# Designing a nanobody against a DUF1456 family protein

The starting design was a 112-residue nanobody with no reliably modelled position on its target, a DUF1456 family protein from Pasteurellaceae, possibly represented here by a single domain.

Target sequence: MIKLLDFMDNNDTFQHLLYLTGFVKDNERLIKLLEEKGFSVTKANIKSWRRKSGKPNSRPVPSRILYALFELLFAQKNQNPDFFEYPKETKNSEQ

Starting nanobody: EVQLVESGGGLVQAGGSLRLSCVASGIRVDEFEMAWYRQPPGNERDWVATIFDDDLDYADSVKGRFTVSRDNAKNTLYLQMNSLEPEDTATYYCWDRLFNIWGQGTLVTVSS

Structure prediction before any mutation:
Amino acid sequence: MIKLLDFMDNNDTFQHLLYLTGFVKDNERLIKLLEEKGFSVTKANIKSWRRKSGKPNSRPVPSRILYALFELLFAQKNQNPDFFEYPKETKNSEQ
Amino acid sequence: EVQLVESGGGLVQAGGSLRLSCVASGIRVDEFEMAWYRQPPGNERDWVATIFDDDLDYADSVKGRFTVSRDNAKNTLYLQMNSLEPEDTATYYCWDRLFNIWGQGTLVTVSS
Repeated sequence: MIKLLDFMDNNDTFQHLLYLTGFVKDNERLIKLLEEKGFSVTKANIKSWRRKSGKPNSRPVPSRILYALFELLFAQKNQNPDFFEYPKETKNSEQ
Repeated sequence: EVQLVESGGGLVQAGGSLRLSCVASGIRVDEFEMAWYRQPPGNERDWVATIFDDDLDYADSVKGRFTVSRDNAKNTLYLQMNSLEPEDTATYYCWDRLFNIWGQGTLVTVSS
């Protein structure tokens, strides 16, 4: 059953930011960049934040981590305005 | 563009087995959470199984009979269905959490 709870939450947003920044394939680089910003982040943290809310071992991603990822995305976009493009919706998409 | 295409459905007698495939394009099956759902005739879509990294979750009604797996080289998600029962009759859908994209579905009919 699809409900209003299927709207994006922080963990869904985190997954989208990982996709847009390219960090989904390189968690070690993400951890290093976050450490440079003053965050102590482990691979276990990242896995827990990638997990859908309500599932075992899911933890909500802190908002400050989302802001840091958004800053990294913005820096990339400022250097290359064509850096990312959102996927187009298709007719097969359902909520 | 992200696309999911299911196949492998068909008519099978109770107690039989089928393996469904979901070929993905535009995303990698091994990077983000994916799932199988099913929609019995005249009913709502029900969750069947989820795969996320090495974590596998199953609905109670299929636990022990169904197995989700993937082949990363073929970018394909599988649902192995054993000991099929008439209650398993449904259209089976592959689902991608990242973009909330569904495949077209593949029909499984289990006769008694």

Every structure and every effect on binding described here came from computation, not from experiment. Residues are numbered sequentially along each chain, not by an antibody scheme. Each trial made one mutation in the parent sequence, the best design up to that point, and was judged against it.

## The three binding loops

With E33K in CDR1, the binder was predicted to hold the target more loosely. The mutation reversed a charge, but neither version settled into a dependable pose, so no particular contact could be blamed. Glu33 stayed.

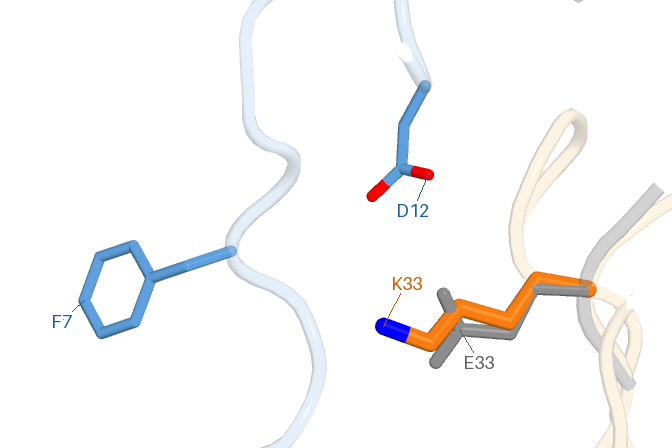
E33K near target Phe7 and Asp12, with the old binder laid onto the new pose; in all close-ups the old side chain is gray, the new one orange and target residues blue. Each close-up shows one of several predicted models, with close polar atoms joined by dashes; the text goes by what most predictions agree on, which may be fewer bonds.

The thing to know about D54E, in CDR2, is that it left the predicted interaction about the same. The longer glutamate kept the negative charge and just grazed target Lys47, while the parent offered no firm pose for comparison. It was not adopted.

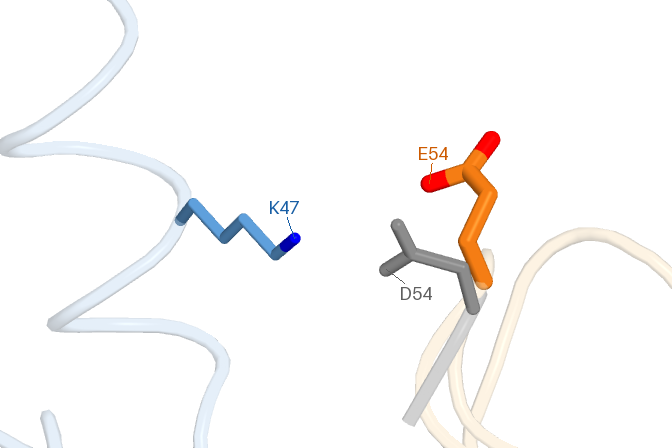
D54E beside target Lys47.

At the same position, D54I lowered predicted binding, and the pose remained uncertain. Since glutamate was tolerated and isoleucine was not, the position may prefer an acidic or at least polar side chain.

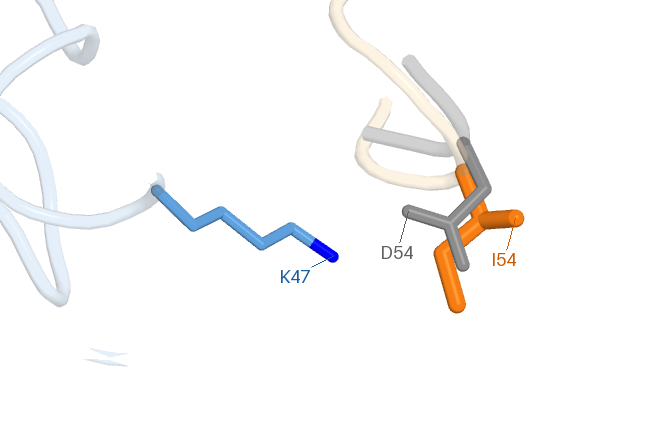
D54I beside target Lys47.

When L98D was introduced into CDR3, modelled binding weakened. A hydrophobic side chain had become a small charged one, but with neither binder reliably placed, contacts could not explain the loss.

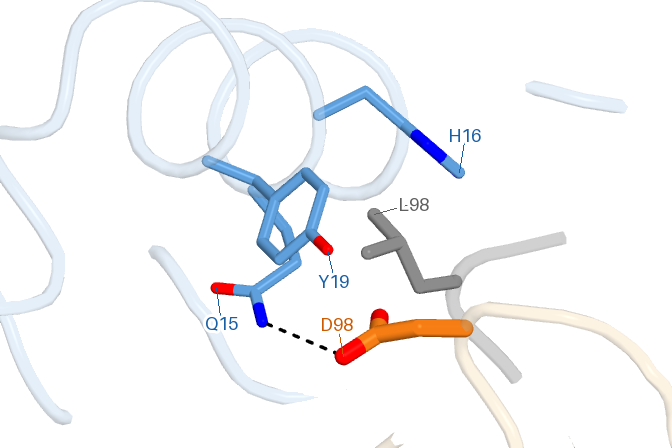
L98D with target Gln15, His16 and Tyr19.

The predicted affinity of the F52W variant, in CDR2, came out behind the parent's. The larger ring did not resolve the uncertain pose, and Phe52 stayed.

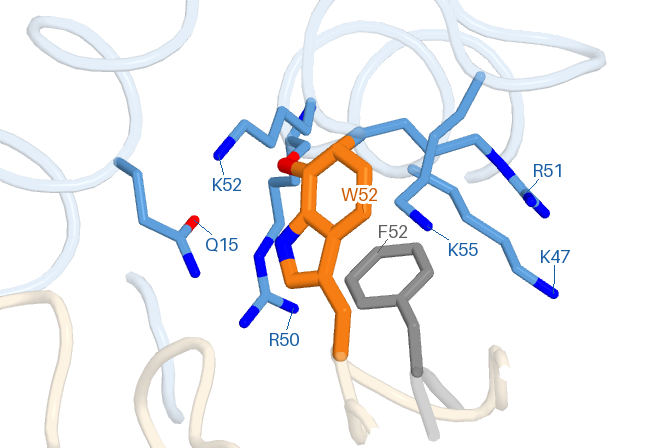
F52W among target Gln15, Lys47, Arg50, Arg51, Lys52 and Lys55.

For binding to the target, G26I in CDR1 was predicted to be favorable, and it entered the parent sequence. The binder now had a pose from which contacts could be read, yet Ile26 itself made no lasting contact with the target. Glycine allows unusual backbone freedom, so a branched replacement may have helped indirectly by restricting the loop.

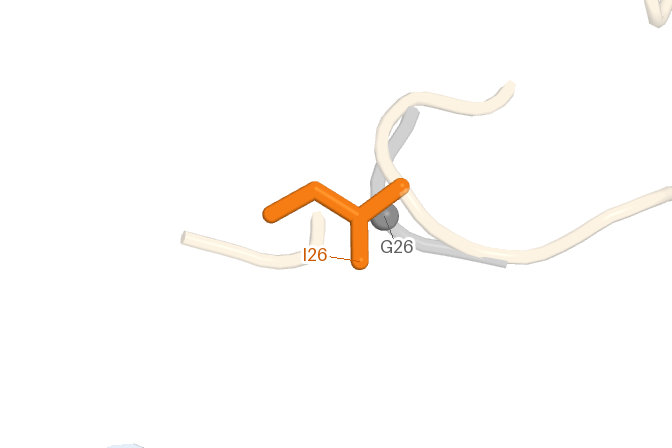
G26I, with the old binder laid onto the new pose and no target residue near enough to draw.

## Aromatic side chains and the end of CDR3

With F52Y, the binder was predicted to bind far more loosely. Phe52 had rested against target Lys47, Arg50 and Arg51, whose long side chains offer nonpolar surface beneath their charged tips. Tyrosine added only a hydroxyl, yet the defined pose was lost. Together with the tryptophan result, this suggested little room for a larger side chain.

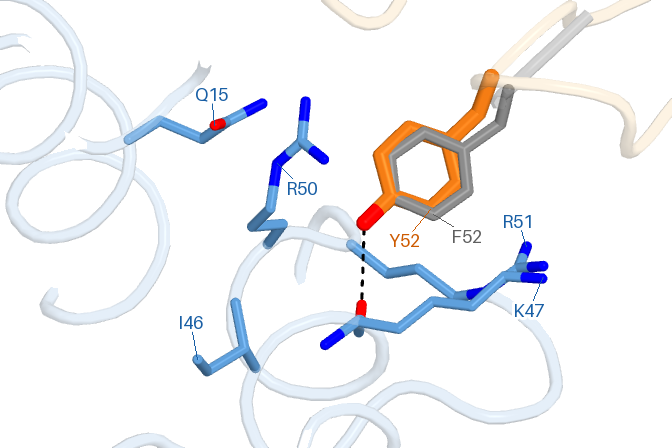
F52Y among target Gln15, Ile46, Lys47, Arg50 and Arg51.

The N100Y mutation in CDR3 weakened the computed interaction. Asn100 had no persistent target contact to lose, but the tyrosine variant could no longer be placed reliably. The contacts left this unexplained.

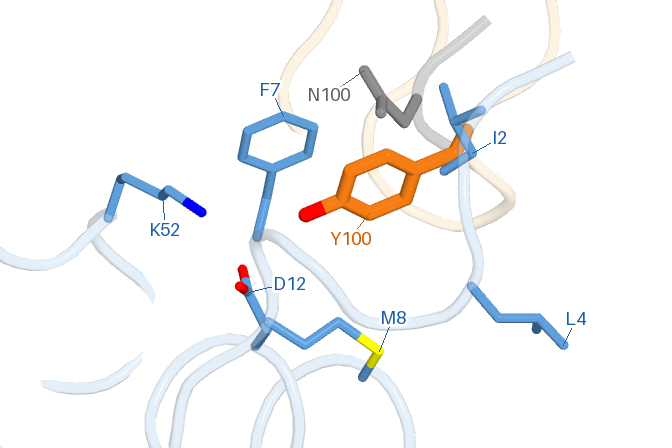
N100Y with target Ile2, Leu4, Phe7, Met8, Asp12 and Lys52.

In CDR1, F32Y lowered predicted binding sharply. Phe32 had nestled against target Gln15, Tyr19 and Val24, whereas the tyrosine variant had no dependable pose. A hydroxyl is costly to bury without a hydrogen-bond partner, which may be why this largely nonpolar patch suited phenylalanine better.

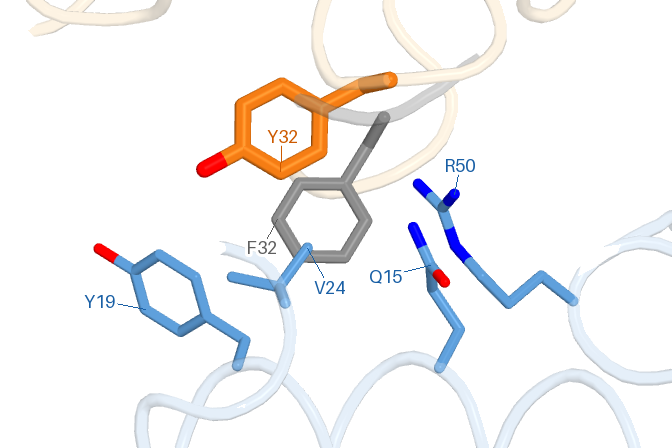
F32Y with target Gln15, Tyr19, Val24 and Arg50.

When F99L was introduced into CDR3, predicted binding weakened. Phe99 had lain against target Tyr19, and with leucine the pose became uncertain. Both residues are hydrophobic, so the broad, flat ring was probably what mattered. The parent still carried only G26I.

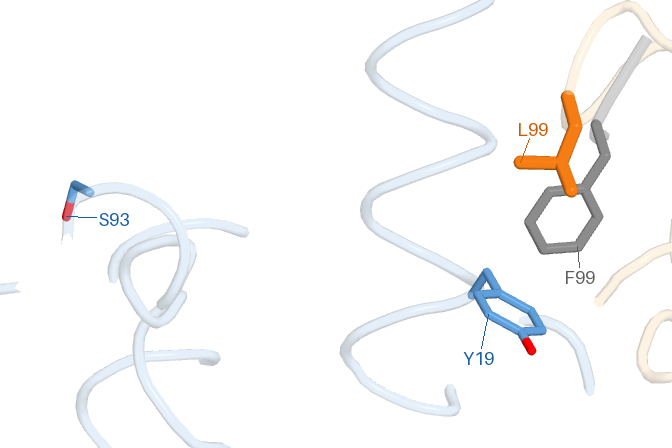
F99L with target Tyr19 and Ser93.

## Binder positions 52 and 98

The modelled affinity of the F52L variant came out ahead, and it became the parent sequence. Leucine kept the packing against target Arg50 and Arg51 but gave up phenylalanine's contact with Lys47. Elsewhere, binder Asp53 now touched that lysine, binder Phe32 reached target Leu18, and binder Glu33 hydrogen-bonded to the backbone of target Lys52. The smaller side chain may have let the surrounding loops seat more closely.

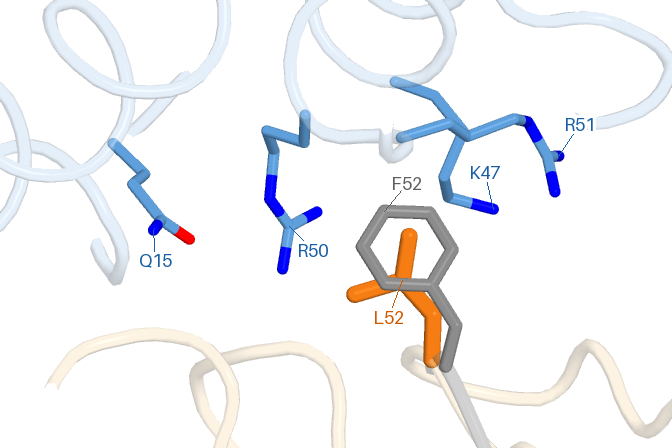
F52L among target Gln15, Lys47, Arg50 and Arg51.

Against this new parent, L52M was predicted to be strongly unfavorable. Leucine's packing on target Arg50 and Arg51 gave way to an uncertain pose. Methionine is also hydrophobic, but it is longer, unbranched and more flexible, so shape appeared to count as well.

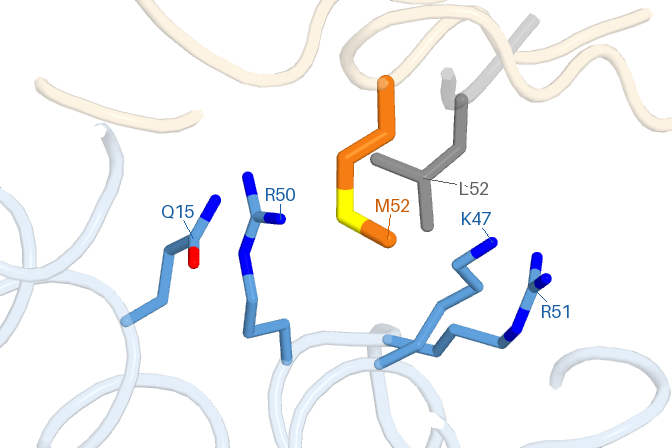
L52M among target Gln15, Lys47, Arg50 and Arg51.

With L98H, the binder was expected to hold the target much more loosely. Leu98 had packed against target Gln15, His16 and Tyr19, with a hydrogen bond from its own backbone to His16. The histidine variant had no reliable placement. As aspartate had also fared worse here, this stretch of target helix seemed to prefer a nonpolar partner.

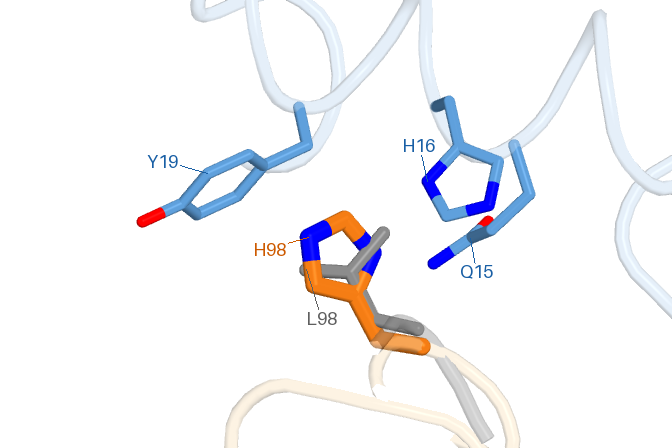
L98H with target Gln15, His16 and Tyr19.

The L52D mutation greatly weakened the predicted interaction. An acid might seem a natural partner for target Arg50 and Arg51, but leucine's packing on them was replaced by an unsettled pose. Of all the side chains tried here, the compact, branched, nonpolar one did best, perhaps because it fitted the arginines' hydrocarbon stems.

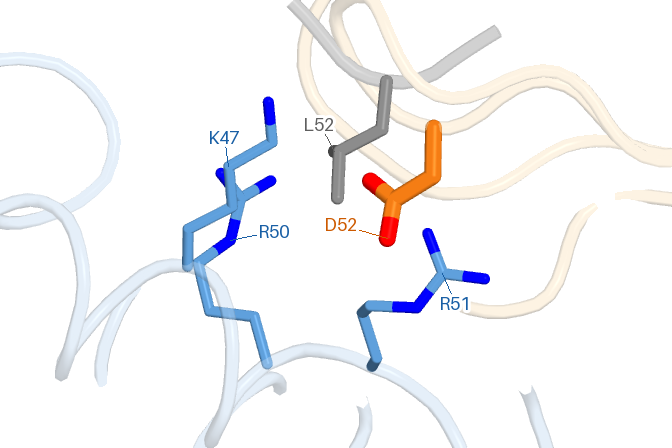
L52D with target Lys47, Arg50 and Arg51.

## Charged side chains at the interface

In CDR2, D55Y lowered predicted binding. Asp55 had formed salt bridges with target Lys47 and Arg51. Tyrosine merely leaned on Arg51, and binder Asp53 also lost its contact with Lys47. Unlike position 52, this position apparently needed to meet the charged tips of the target's side chains.

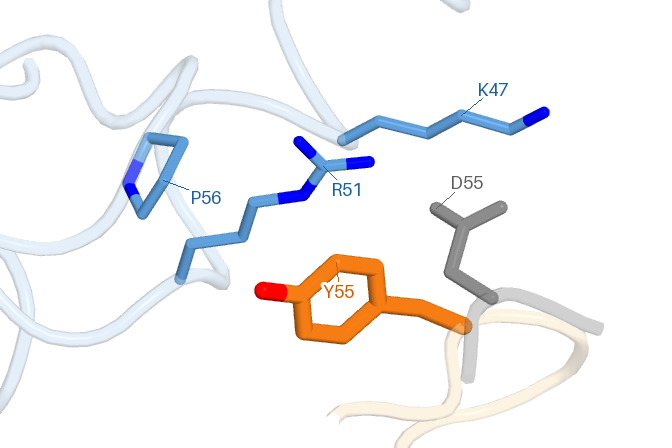
D55Y with target Lys47, Arg51 and Pro56.

When E31D shortened an acidic side chain in CDR1, modelled binding weakened. Both versions touched target Val24 and hydrogen-bonded through their backbone to target Arg50. Aspartate traded glutamate's packing on target Lys25 for a salt bridge with it. The lost packing may have outweighed the new bridge, since exposed ion pairs often contribute little in water. Glu31 stayed.

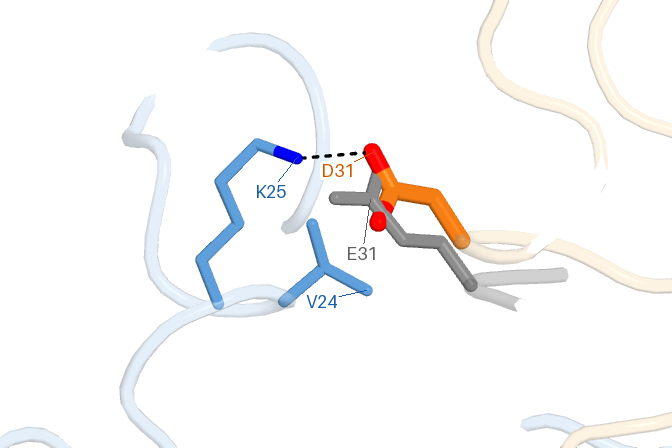
E31D with target Val24 and Lys25.

The predicted affinity of the R97Y variant, in CDR3, came out far ahead, and the mutation was kept. Arg97 had made a salt bridge with target Asp12, packed against target Gln15 and Lys52, and hydrogen-bonded to the backbone of target Arg50. Tyrosine gave up that bridge and that backbone bond, but hydrogen-bonded to the target's Asp12 side chain and the backbone of Asn11 and Asp12. It also packed against target Asp12, Gln15, Arg51 and Lys52.

Elsewhere, binder Glu33 gained a salt bridge and binder Thr50 a hydrogen bond, both with target Lys55, while binder Trp95 came to rest on target Lys52. A rigid ring with a polar tip probably filled the site better, and removing a positive charge may have eased the approach to so many basic residues.

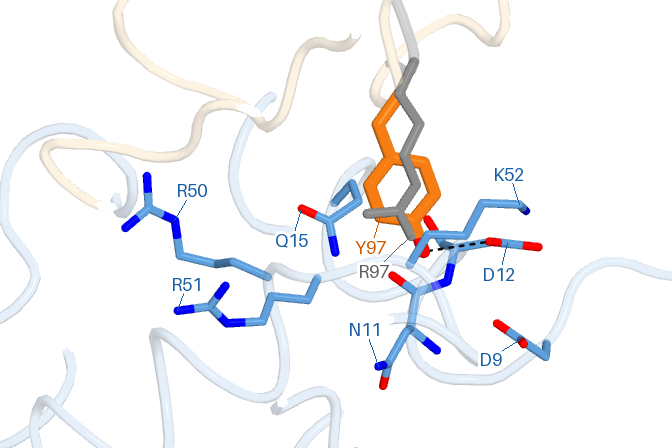
R97Y among target Asp9, Asn11, Asp12, Gln15, Arg50, Arg51 and Lys52.

## What the target asks of a binder

The best design overall was G26I+F52L+R97Y. It was predicted to bind far better than the starting nanobody, and its interface was modelled with confidence.

Final nanobody: EVQLVESGGGLVQAGGSLRLSCVASIIRVDEFEMAWYRQPPGNERDWVATILDDDLDYADSVKGRFTVSRDNAKNTLYLQMNSLEPEDTATYYCWDYLFNIWGQGTLVTVSS

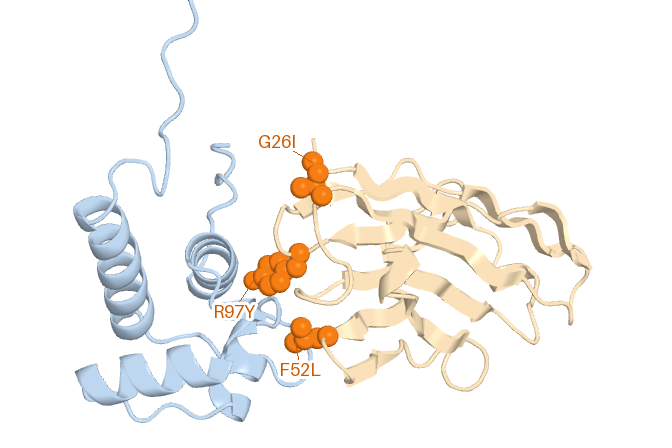
The whole final complex, with the target pale blue, the binder pale orange and side chains that differ from the start as orange spheres.

The predictions favored nonpolar side chains against the target patch formed by Gln15, His16, Leu18, Tyr19 and Val24, supplied by binder Phe32, Leu98 and Phe99. Beside it, they favored tyrosine at binder position 97, combining packing with hydrogen bonds to target Asn11 and Asp12, and glutamate at position 31 to lie along target Lys25.

On the target's basic stretch from Lys47 to Lys55, they favored a compact leucine at binder position 52 with acids around it. In the final model, binder Asp55 paired with target Lys47 and Arg51, and binder Glu33 with target Lys55. Binder Asp53 and Asp57 added salt bridges to target Arg50 and Arg51 respectively, though neither was tested by mutation. Binder Ile26 was favored without any steady contact.

The predictions argued against added hydroxyls on the rings at binder positions 32 and 52, bulky, flexible or charged side chains at 52, polar ones at 98, loss of the ring at 99 and tyrosine at 100. They also disfavored shortening the acid at 31 or removing those at 33, 54 and 55.